Design review of a minibinder against a Herbaspirillum DUF4123 domain-containing protein

Target sequence: MSASLLHGRIKALPKPLPGEHLHVLVDGFQYAEMNLPARLAEQPGAQALFAGTEEESLKEDGPWLLAVQLQSEALCRDLLALEQCKPAVSWIYAALGTAELAAHLKARLDMRLPDGRSALVRFWDPRVLATLAQRLDEAQRLVFFDSLREWHFLLDGRPVHIGRDHD

Starting minibinder: MIDYSKYIKDFSEKEKEVFLKVAKKLEEGKVDVRDELKKAIKELVPPEEAPKTFFKIHSKFWTEVKYLEKLLQENPDIDFKQ

Here is the predicted structure of the unmutated complex.
């Protein structure tokens, strides 16, 4: 991973708007595979999205939500490097605090089907997130992405984002 | 049964056994892949390997097998738990 690639990614992630926070959503399993020095569970304000869910026992390797402003520069650089190597990282702009955003995302972990089944939705995987953005109808998109201004990630190495398209 | 061999060629034999058991259930009926995967792992995989096996295989269904696209196509009236 070259320094120029990381610098380009930092410039592509704009600063949050007034009243917004920038959060990063991290695949804990793929993070652990990179053998990075920081433990996600020990980071300030870190929220395991599987905590308090049916997947409680899996929470350490599940999705983690972190407020970017609370994290060290070293961790943020490692997450940008992880993003370049694996489909394991996405970035969320919203006027929500970390606990509120975690609750919002937890509510979207299960997709309810008309026949009564559910499915655990891997929206913390950018490849799945892209499919959701393409395939959900307008009403479903409004519910799923409610209160989130932009969600940024890499798809096949290219920066993309999903937005509430305006006012 | 769909031929999954190209998607799982890098899986261990145990991982292949778990994956194919779940895939067969999915082809036979309407199942929650998460629940069937948890059942197969509990039966076949040591507890210390269970989380890794879950995430590796669950990811495969949702990405390369395109399970999400199939669910959305077959179930246009889906909703999210609130």
């Amino acid at each position: 991973m070259s320094a120029s690639l990381l610098h380009g990614r930092i410039k592509a992630l704009p600063k949050p708007l007034p009243g917004e926070h920038l959060h990063v959503l991290v695949d804990g399993f793929q993070y652990a595979e990179m053998n990075l020095p920081a433990r996600l569970a020990e980071q300030p304000g870190a929220q395991a999205l599987f905590a308090g869910t049916e997947e409680e026992s899996l929470k350490e390797d599940g999705p983690w939500l972190l407020a970017v402003q609370l994290q060290s520069e070293a961790l943020c650089r490692d997450l940008l490097a992880l993003e370049q190597c694996k489909p394991a990282v996405s970035w969320i702009y919203a006027a929500l605090g970390t606990a509120e955003l975690a609750a919002h995302l937890k509510a979207r972990l299960d997709m309810r089907l008309p026949d009564g089944r559910s499915a655990l939705v891997r929206f913390w995987d950018p490849r799945v997130l892209a499919t959701l953005a393409q395939r959900l109808d307008e009403a479903q998109r409004l519910v799923f992405f409610d209160s989130l201004r932009e969600w940024h990630f890499l798809l096949d190495g290219r920066p993309v984002h999903i937005g509430r398209d305006h006012d | 049964m769909i031929d999954y061999s190209k998607y799982i060629k890098d899986f261990s034999e145990k991982e292949k056994e778990v994956f194919l058991k779940v895939a067969k259930k999915l082809e036979e009926g309407k199942v929650d892949v998460r629940d069937e995967l948890k059942k197969a792992i509990k039966e076949l995989v040591p507890p210390e390997e269970a989380p890794k096996t879950f995430f590796k295989i669950h990811s495969k269904f949702w990405t390369e097998v395109k399970y999400l696209e199939k669910l959305l196509q077959e179930n246009p009236d889906i909703d999210f738990k609130q």

All structures and binding outcomes here were computed, and none was measured in an assay.

Variant 1. The binder received p.Lys30Met, p.Phe54Glu and p.Asp77Glu. Lys30 had formed a salt bridge with target Asp115, Phe54 had rested on target Leu58 and Leu120, and Asp77 had grazed target Pro114. These mutations were predicted to impair binding severely. No reliable pose emerged. Placing a carboxylate against two leucines was a plausible cause.

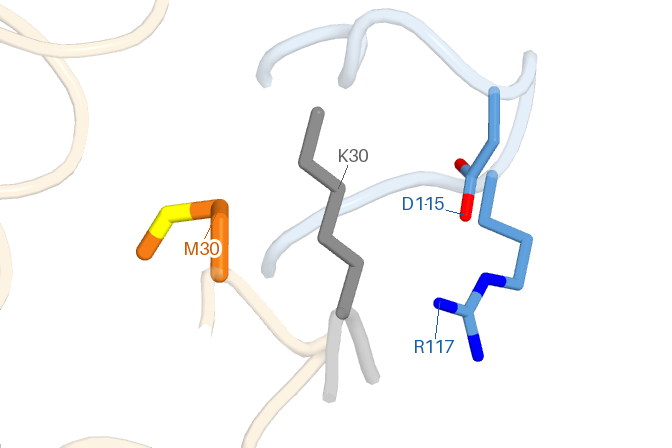
Binder p.Lys30Met (old side chain gray, new orange) is shown with target Asp115 and Arg117 (blue). These views use one predicted model apiece and draw its polar contacts as dashes; a bond that most other predictions lack is treated as absent in the text.

Variant 2. This combined p.Arg34Leu, p.Phe55His and p.Leu71Tyr. Arg34 had paired with target Glu54, Glu55 and Asp110, Phe55 had nestled against target Phe29, Phe50 and Leu58, and Leu71 had brushed target Leu113. The predicted annotation was strongly affinity-reducing. The binder could not be placed with confidence, perhaps because leucine could not complement the acidic cluster and histidine was too polar for the greasy patch.

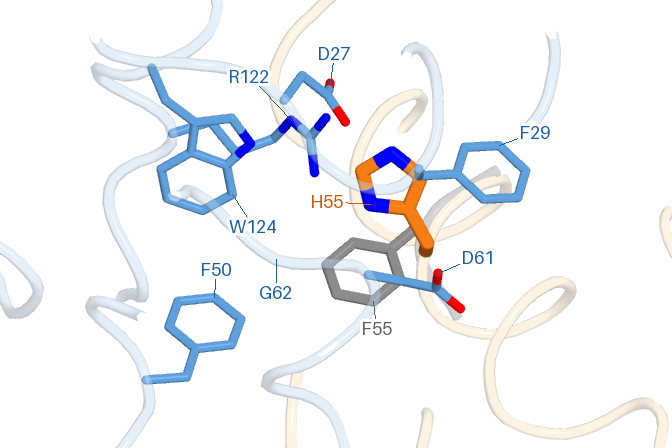
Binder p.Phe55His, overlaid on the earlier pose, is shown with target Phe29, Phe50 and Trp124.

Variant 3. The mutations were p.Val31Ala, p.Lys38Pro and p.Phe54Asp. Val31 had hydrogen-bonded through its backbone to target Arg117, Lys38 had paired with target Glu55, and Phe54 had covered two target leucines. The variant was expected to bind far more weakly than the best design so far. Its pose was unresolved. Proline may have disrupted the binder's second helix, while an acid again faced a hydrophobic surface.

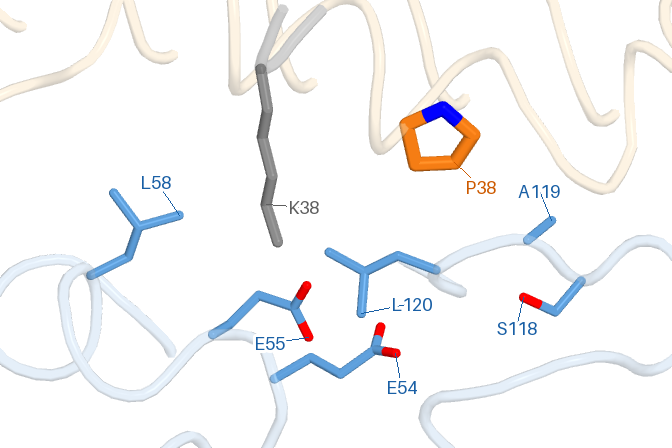
Binder p.Lys38Pro, overlaid on the earlier pose, is shown with target Glu54, Glu55 and Leu58.

Variant 4. This introduced p.Ser59Gly, p.Leu68Phe and p.Ile78Phe. Ser59 had skimmed target Arg122, Asp125 and Arg127. Leu68 had touched target Thr131 and Leu132, and Ile78 target Met111, Leu113 and Gln140. Predicted binding surpassed that of the starting design, and all three mutations were carried forward. Both new rings met target Met111 and Leu132, with Phe68 also reaching target Val128 and Phe78 target Leu136. Binder Phe55 gained a backbone hydrogen bond to target Arg122. The larger rings may have filled the hydrophobic surface better, although no mutation was tested alone.

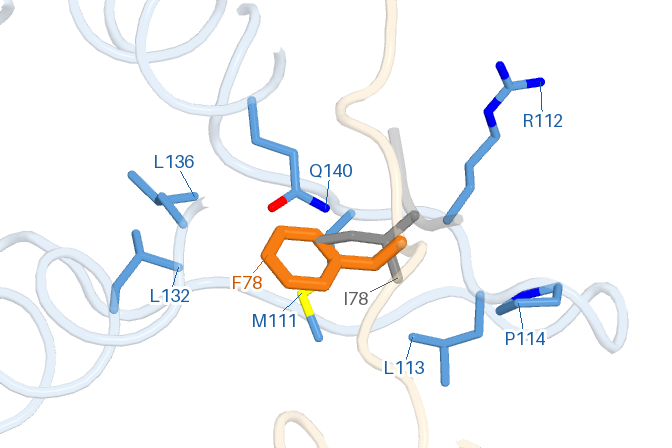
Binder p.Ile78Phe is shown with target Met111, Leu132, Leu136 and Gln140.

Variant 5. The fourth helix received p.Glu69Leu, p.Leu71Ser and p.Leu72Phe. Glu69 had formed a salt bridge with target Arg135, Leu71 had leaned on target Leu113, and Leu72 on target Met111, Thr131, Leu132 and Arg135. On this prediction, the set would make binding much weaker. Leu69 could not keep the salt bridge, Ser71 made only glancing contact, and Phe72 reached no new partner. The lost charge pair and thinner packing were likely contributors.

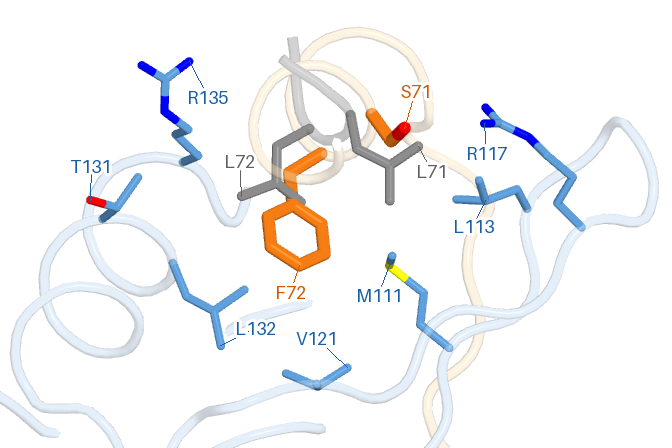
Binder p.Leu72Phe and p.Leu71Ser are shown with target Met111, Leu113, Leu132 and Arg135.

Variant 6. This carried p.Phe54Tyr, p.Phe55Leu and p.Pro76Ser. Phe54 had touched target Leu58 and Leu120, Phe55 the patch around target Phe29, Phe50 and Trp124, and the Pro76 backbone target Gln140. The mutations made little difference to predicted binding and were not kept. Tyr54 and Leu55 made fewer contacts, but both still met target Leu58. The backbone hydrogen bonds from binder positions 55 and 76 survived, which may explain the tolerance.

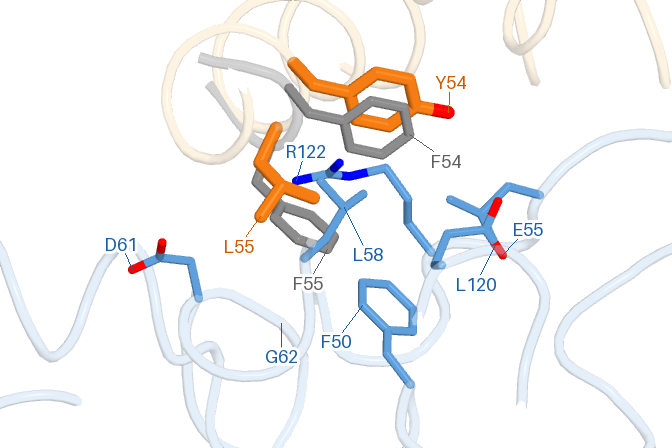
Binder p.Phe55Leu and p.Phe54Tyr are shown with target Leu58, Asp61, Leu120 and Arg122.

Variant 7. Here p.Val31Glu accompanied p.Phe55Arg and p.Gly59Glu. Val31 and Gly59 had only grazed target Arg117 and Arg122 respectively, while Phe55 had occupied the aromatic patch. The computed annotation was affinity-reducing. Arg55 paired with target Asp27 and Glu59 with target Arg127, but each also approached a like charge, target Arg122 and Asp125 respectively. The new salt bridges apparently did not offset that repulsion, the reduced packing and the lost backbone bond to target Arg122.

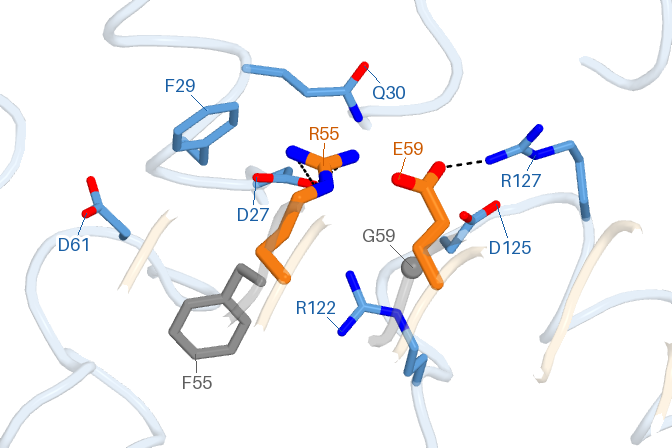
Binder p.Phe55Arg and p.Gly59Glu are shown with target Asp27, Arg122, Asp125 and Arg127.

Variant 8. The third helix received p.Pro51Tyr, p.Phe54Trp and p.Phe55Tyr. All three original residues had touched target Leu58, and Pro51 and Phe55 also target Asp61. The variant was predicted to show weaker binding than the best design so far. Tyr55 hydrogen-bonded to target Asp27 and Trp124 but left target Phe50 and lost the backbone bond to target Arg122. Binder Lys52 no longer paired with target Asp61. The added bulk may have shifted the helix.

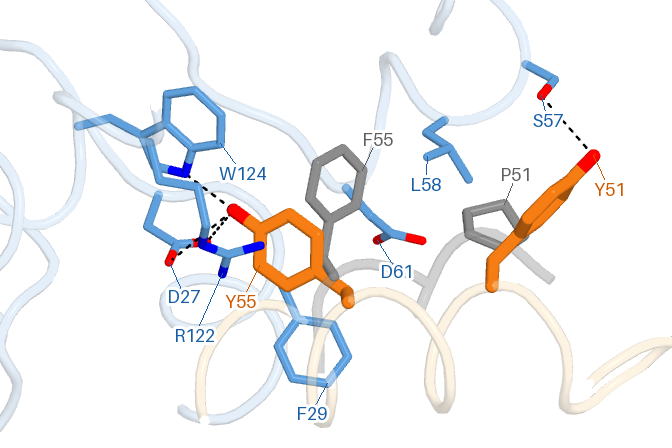
Binder p.Phe55Tyr and p.Pro51Tyr are shown with target Asp27, Phe29, Leu58 and Trp124.

Variant 9. This combined p.Lys30Asn, p.Ala50Gln and p.Lys56Asn. Lys30 had lain against target Arg117, Ala50 had brushed target Leu58, and Lys56 had rested on target Phe29. Modelled binding trailed far behind that of the best design so far. None of the new residues held a stable contact, and the bonds from binder Lys52 to target Asp61 and binder Phe55 to target Arg122 disappeared. The modest original contacts did not readily explain so large a loss.

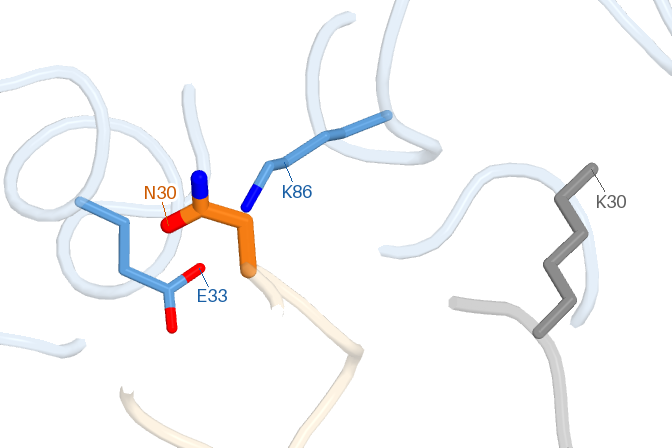
Binder p.Lys30Asn is shown with target Glu33 and Lys86, with the earlier binder overlaid on the new pose.

Variant 10. The mutations were p.Phe55Met, p.Gln73Lys and p.Asp79Glu. Phe55 had sat in the aromatic patch, Gln73 had touched target Arg135, and Asp79 had held target Arg112 by a salt bridge and a backbone hydrogen bond. On this prediction, the set would make binding stronger, and all three were carried forward. Met55 retained target Phe29, Phe50, Trp124 and the backbone bond to Arg122, while binder Phe68 and Phe80 gained target Val121. Flexible methionine may have let the interface settle. Lys73 approached a like charge and Glu79 lost the salt bridge, so their contacts did not explain the gain.

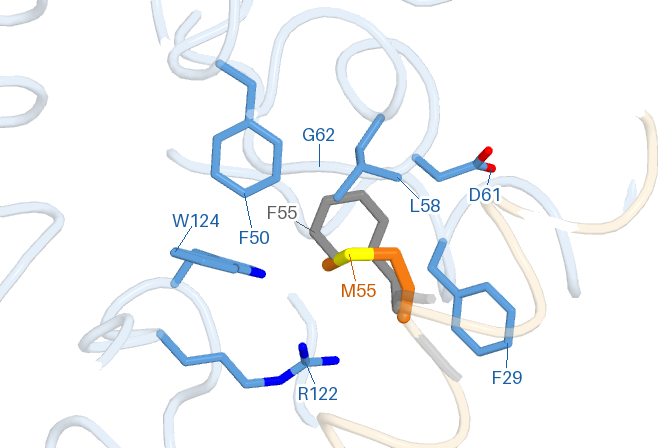
Binder p.Phe55Met is shown with target Phe29, Phe50, Arg122 and Trp124.

Variant 11. This introduced p.Phe54Trp, p.Gly59Glu and the reversion p.Lys73Gln. Phe54 had touched target Leu58, Gly59 had skimmed target Arg122, and Lys73 had lain beside target Arg135. Together they were predicted to impair binding. Trp54 added target Leu120, and Glu59 again sat between target Arg127 and Asp125. Binder Met55 lost target Trp124 and its backbone bond to target Arg122, suggesting that larger neighbors had displaced it.

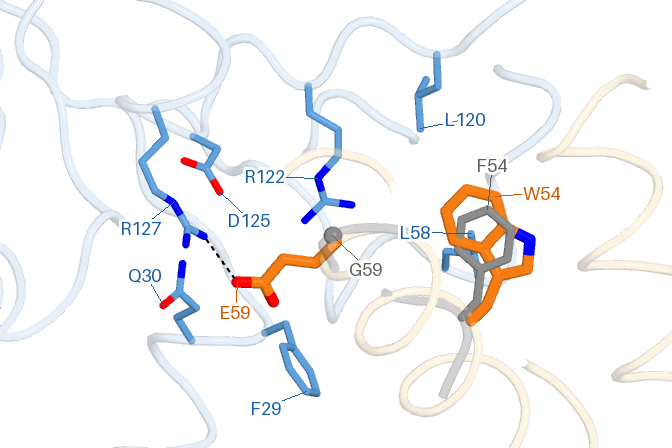
Binder p.Gly59Glu and p.Phe54Trp are shown with target Leu58, Leu120, Asp125 and Arg127.

Variant 12. The loops received p.Asp32Glu, p.Pro76Ile and p.Glu79Ala. Asp32 had hydrogen-bonded to target Ser118, while the backbones of Pro76 and Glu79 had held target Gln140 and Arg112. The predicted annotation was affinity-reducing. Both backbone bonds persisted, but Glu32 merely rested against target Ser118 and Ala119. Binder Trp62 lost its hydrogen bond to the target Leu120 backbone, so the cost may have arisen away from the mutations.

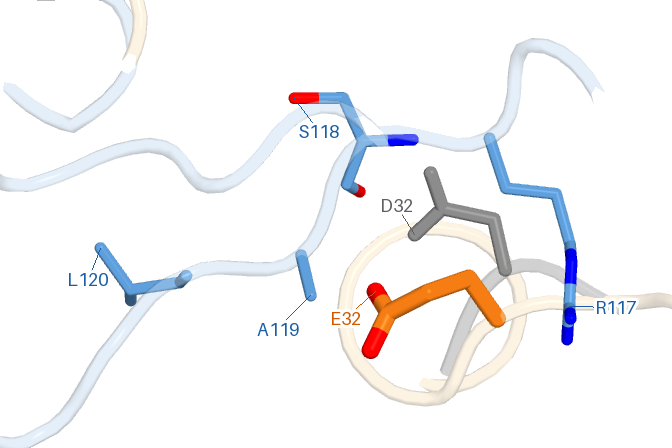
Binder p.Asp32Glu is shown with target Arg117, Ser118, Ala119 and Leu120.

Variant 13. This carried p.Met55Lys, p.Trp62Phe and p.Lys81Pro. Met55 had occupied the aromatic patch, Trp62 had covered target Val128 and bonded to the target Leu120 backbone, and Lys81 had shared a backbone bond with target Asp110. The variant was expected to bind far more weakly than the best design so far. No dependable pose was found. Any mutation could have contributed, since lysine put charge in a hydrophobic site, phenylalanine lacked the indole NH, and proline lacked a backbone NH.

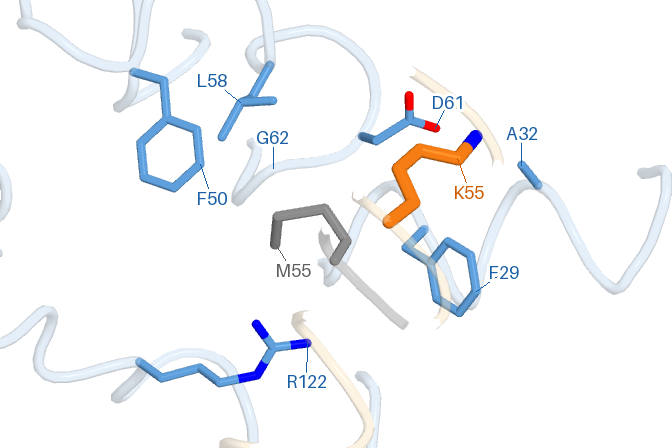
Binder p.Met55Lys, overlaid on the earlier pose, is shown with target Phe29, Phe50 and Arg122.

Variant 14. The mutations were p.Arg34Phe, p.Asp77Phe and p.Phe80Leu. Arg34 had paired with target Glu55 and Asp110, Asp77 had grazed target Pro114, and Phe80 had nestled among target Val121, Leu132, Leu136, Val143 and Phe144. Predicted binding fell far below that of the best design so far. Phe34 could form no salt bridges, Phe77 stayed peripheral, and Leu80 reached only target Phe144. Both an electrostatic and a hydrophobic anchor appeared to have been lost.

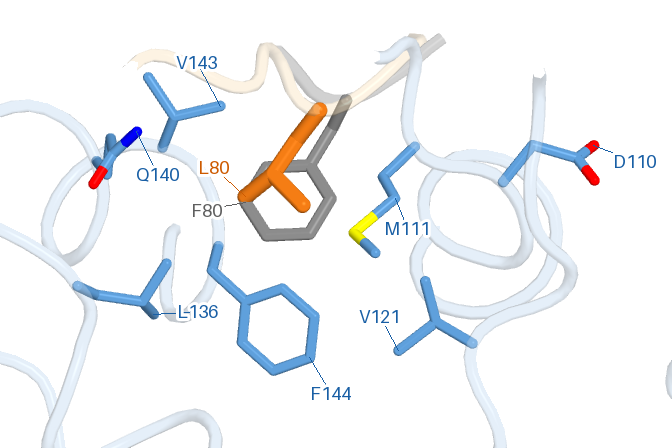
Binder p.Phe80Leu is shown with target Val121, Leu136, Val143 and Phe144.

Variant 15. This combined p.Pro51His, p.Lys52Phe and p.Lys81Met. Pro51 had touched target Leu58, Lys52 had paired with target Asp61, and Lys81 had lain along target Asp110, Met111 and Arg112. On this prediction, the set would make binding weaker. His51 bonded to the target Ser57 backbone, and Met81 kept its backbone bond to target Asp110. However, Phe52 gave up the salt bridge and binder Met55 again lost target Arg122 and Trp124, which probably mattered more.

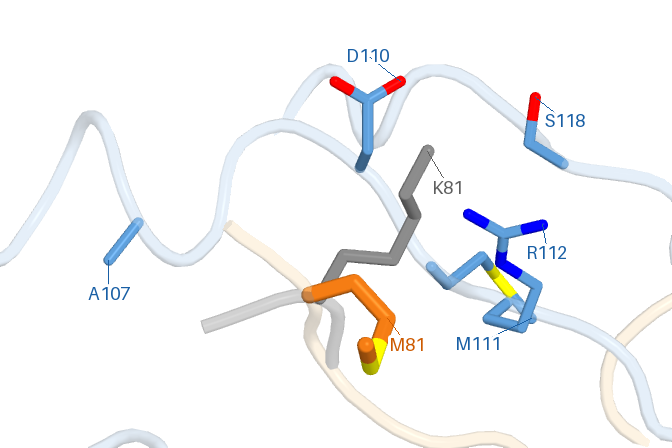
Binder p.Lys81Met is shown with target Asp110, Met111 and Arg112.

Variant 16. This introduced p.Lys38Arg, p.Phe68Ser and p.Phe78Tyr. Lys38 had paired with target Glu55, while Phe68 and Phe78 had shared the surface around target Met111 and Leu132. The mutations severely impaired modelled binding. The pose was left uncertain. Serine presumably left a hydrophobic gap, and the tyrosine hydroxyl may have been hard to bury.

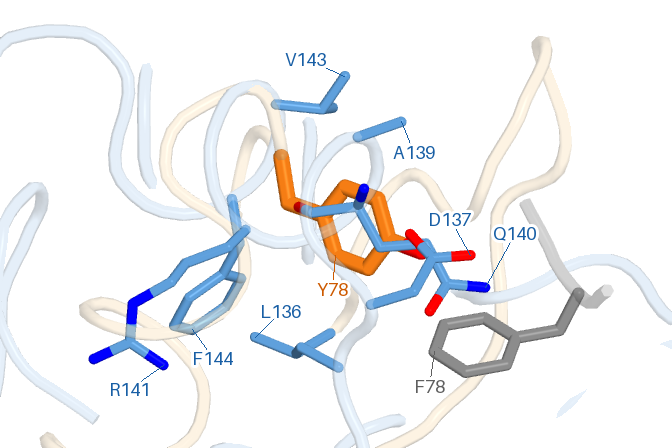
Binder p.Phe78Tyr, overlaid on the earlier pose, is shown with target Leu136, Gln140 and Phe144.

The best design overall was variant 10, which carried p.Phe55Met, p.Ser59Gly, p.Leu68Phe, p.Gln73Lys, p.Ile78Phe and p.Asp79Glu. It had a confidently modelled interface and was predicted to bind better than the starting design.

Final minibinder: MIDYSKYIKDFSEKEKEVFLKVAKKLEEGKVDVRDELKKAIKELVPPEEAPKTFMKIHGKFWTEVKYFEKLLKENPDFEFKQ

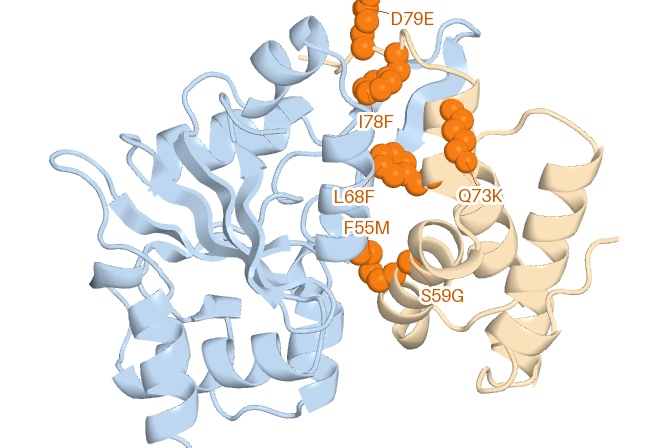
The final complex is shown with the target pale blue, the binder pale orange and the side chains that differ from the start as orange spheres.

Because mutations always came in groups, preferences at single positions remained inferences. The predictions favored two hydrophobic anchors. In one, binder Phe68, Leu72, Phe78 and Phe80 covered the surface around target Met111, Val121, Leu132 and Leu136. In the other, a nonpolar residue at binder position 55, methionine in the best design, met target Phe29, Phe50 and Trp124, with binder Phe54 on target Leu58 and a small residue at binder position 59.

Around these anchors, the predictions favored salt bridges from binder Arg34 to target Glu55 and Asp110, binder Lys38 to target Glu55, binder Lys52 to target Asp61, and binder Glu69 to target Arg135. They also favored keeping the hydrogen bond from binder Trp62 to target Leu120, and the backbone bonds from binder positions 55, 79 and 81 to target Arg122, Arg112 and Asp110 respectively. They disfavored variants with acids or tryptophan at binder position 54, polar or charged residues at 55, glutamate at 59, hydrophobic replacements for Arg34, or much less bulk at 68 or 80.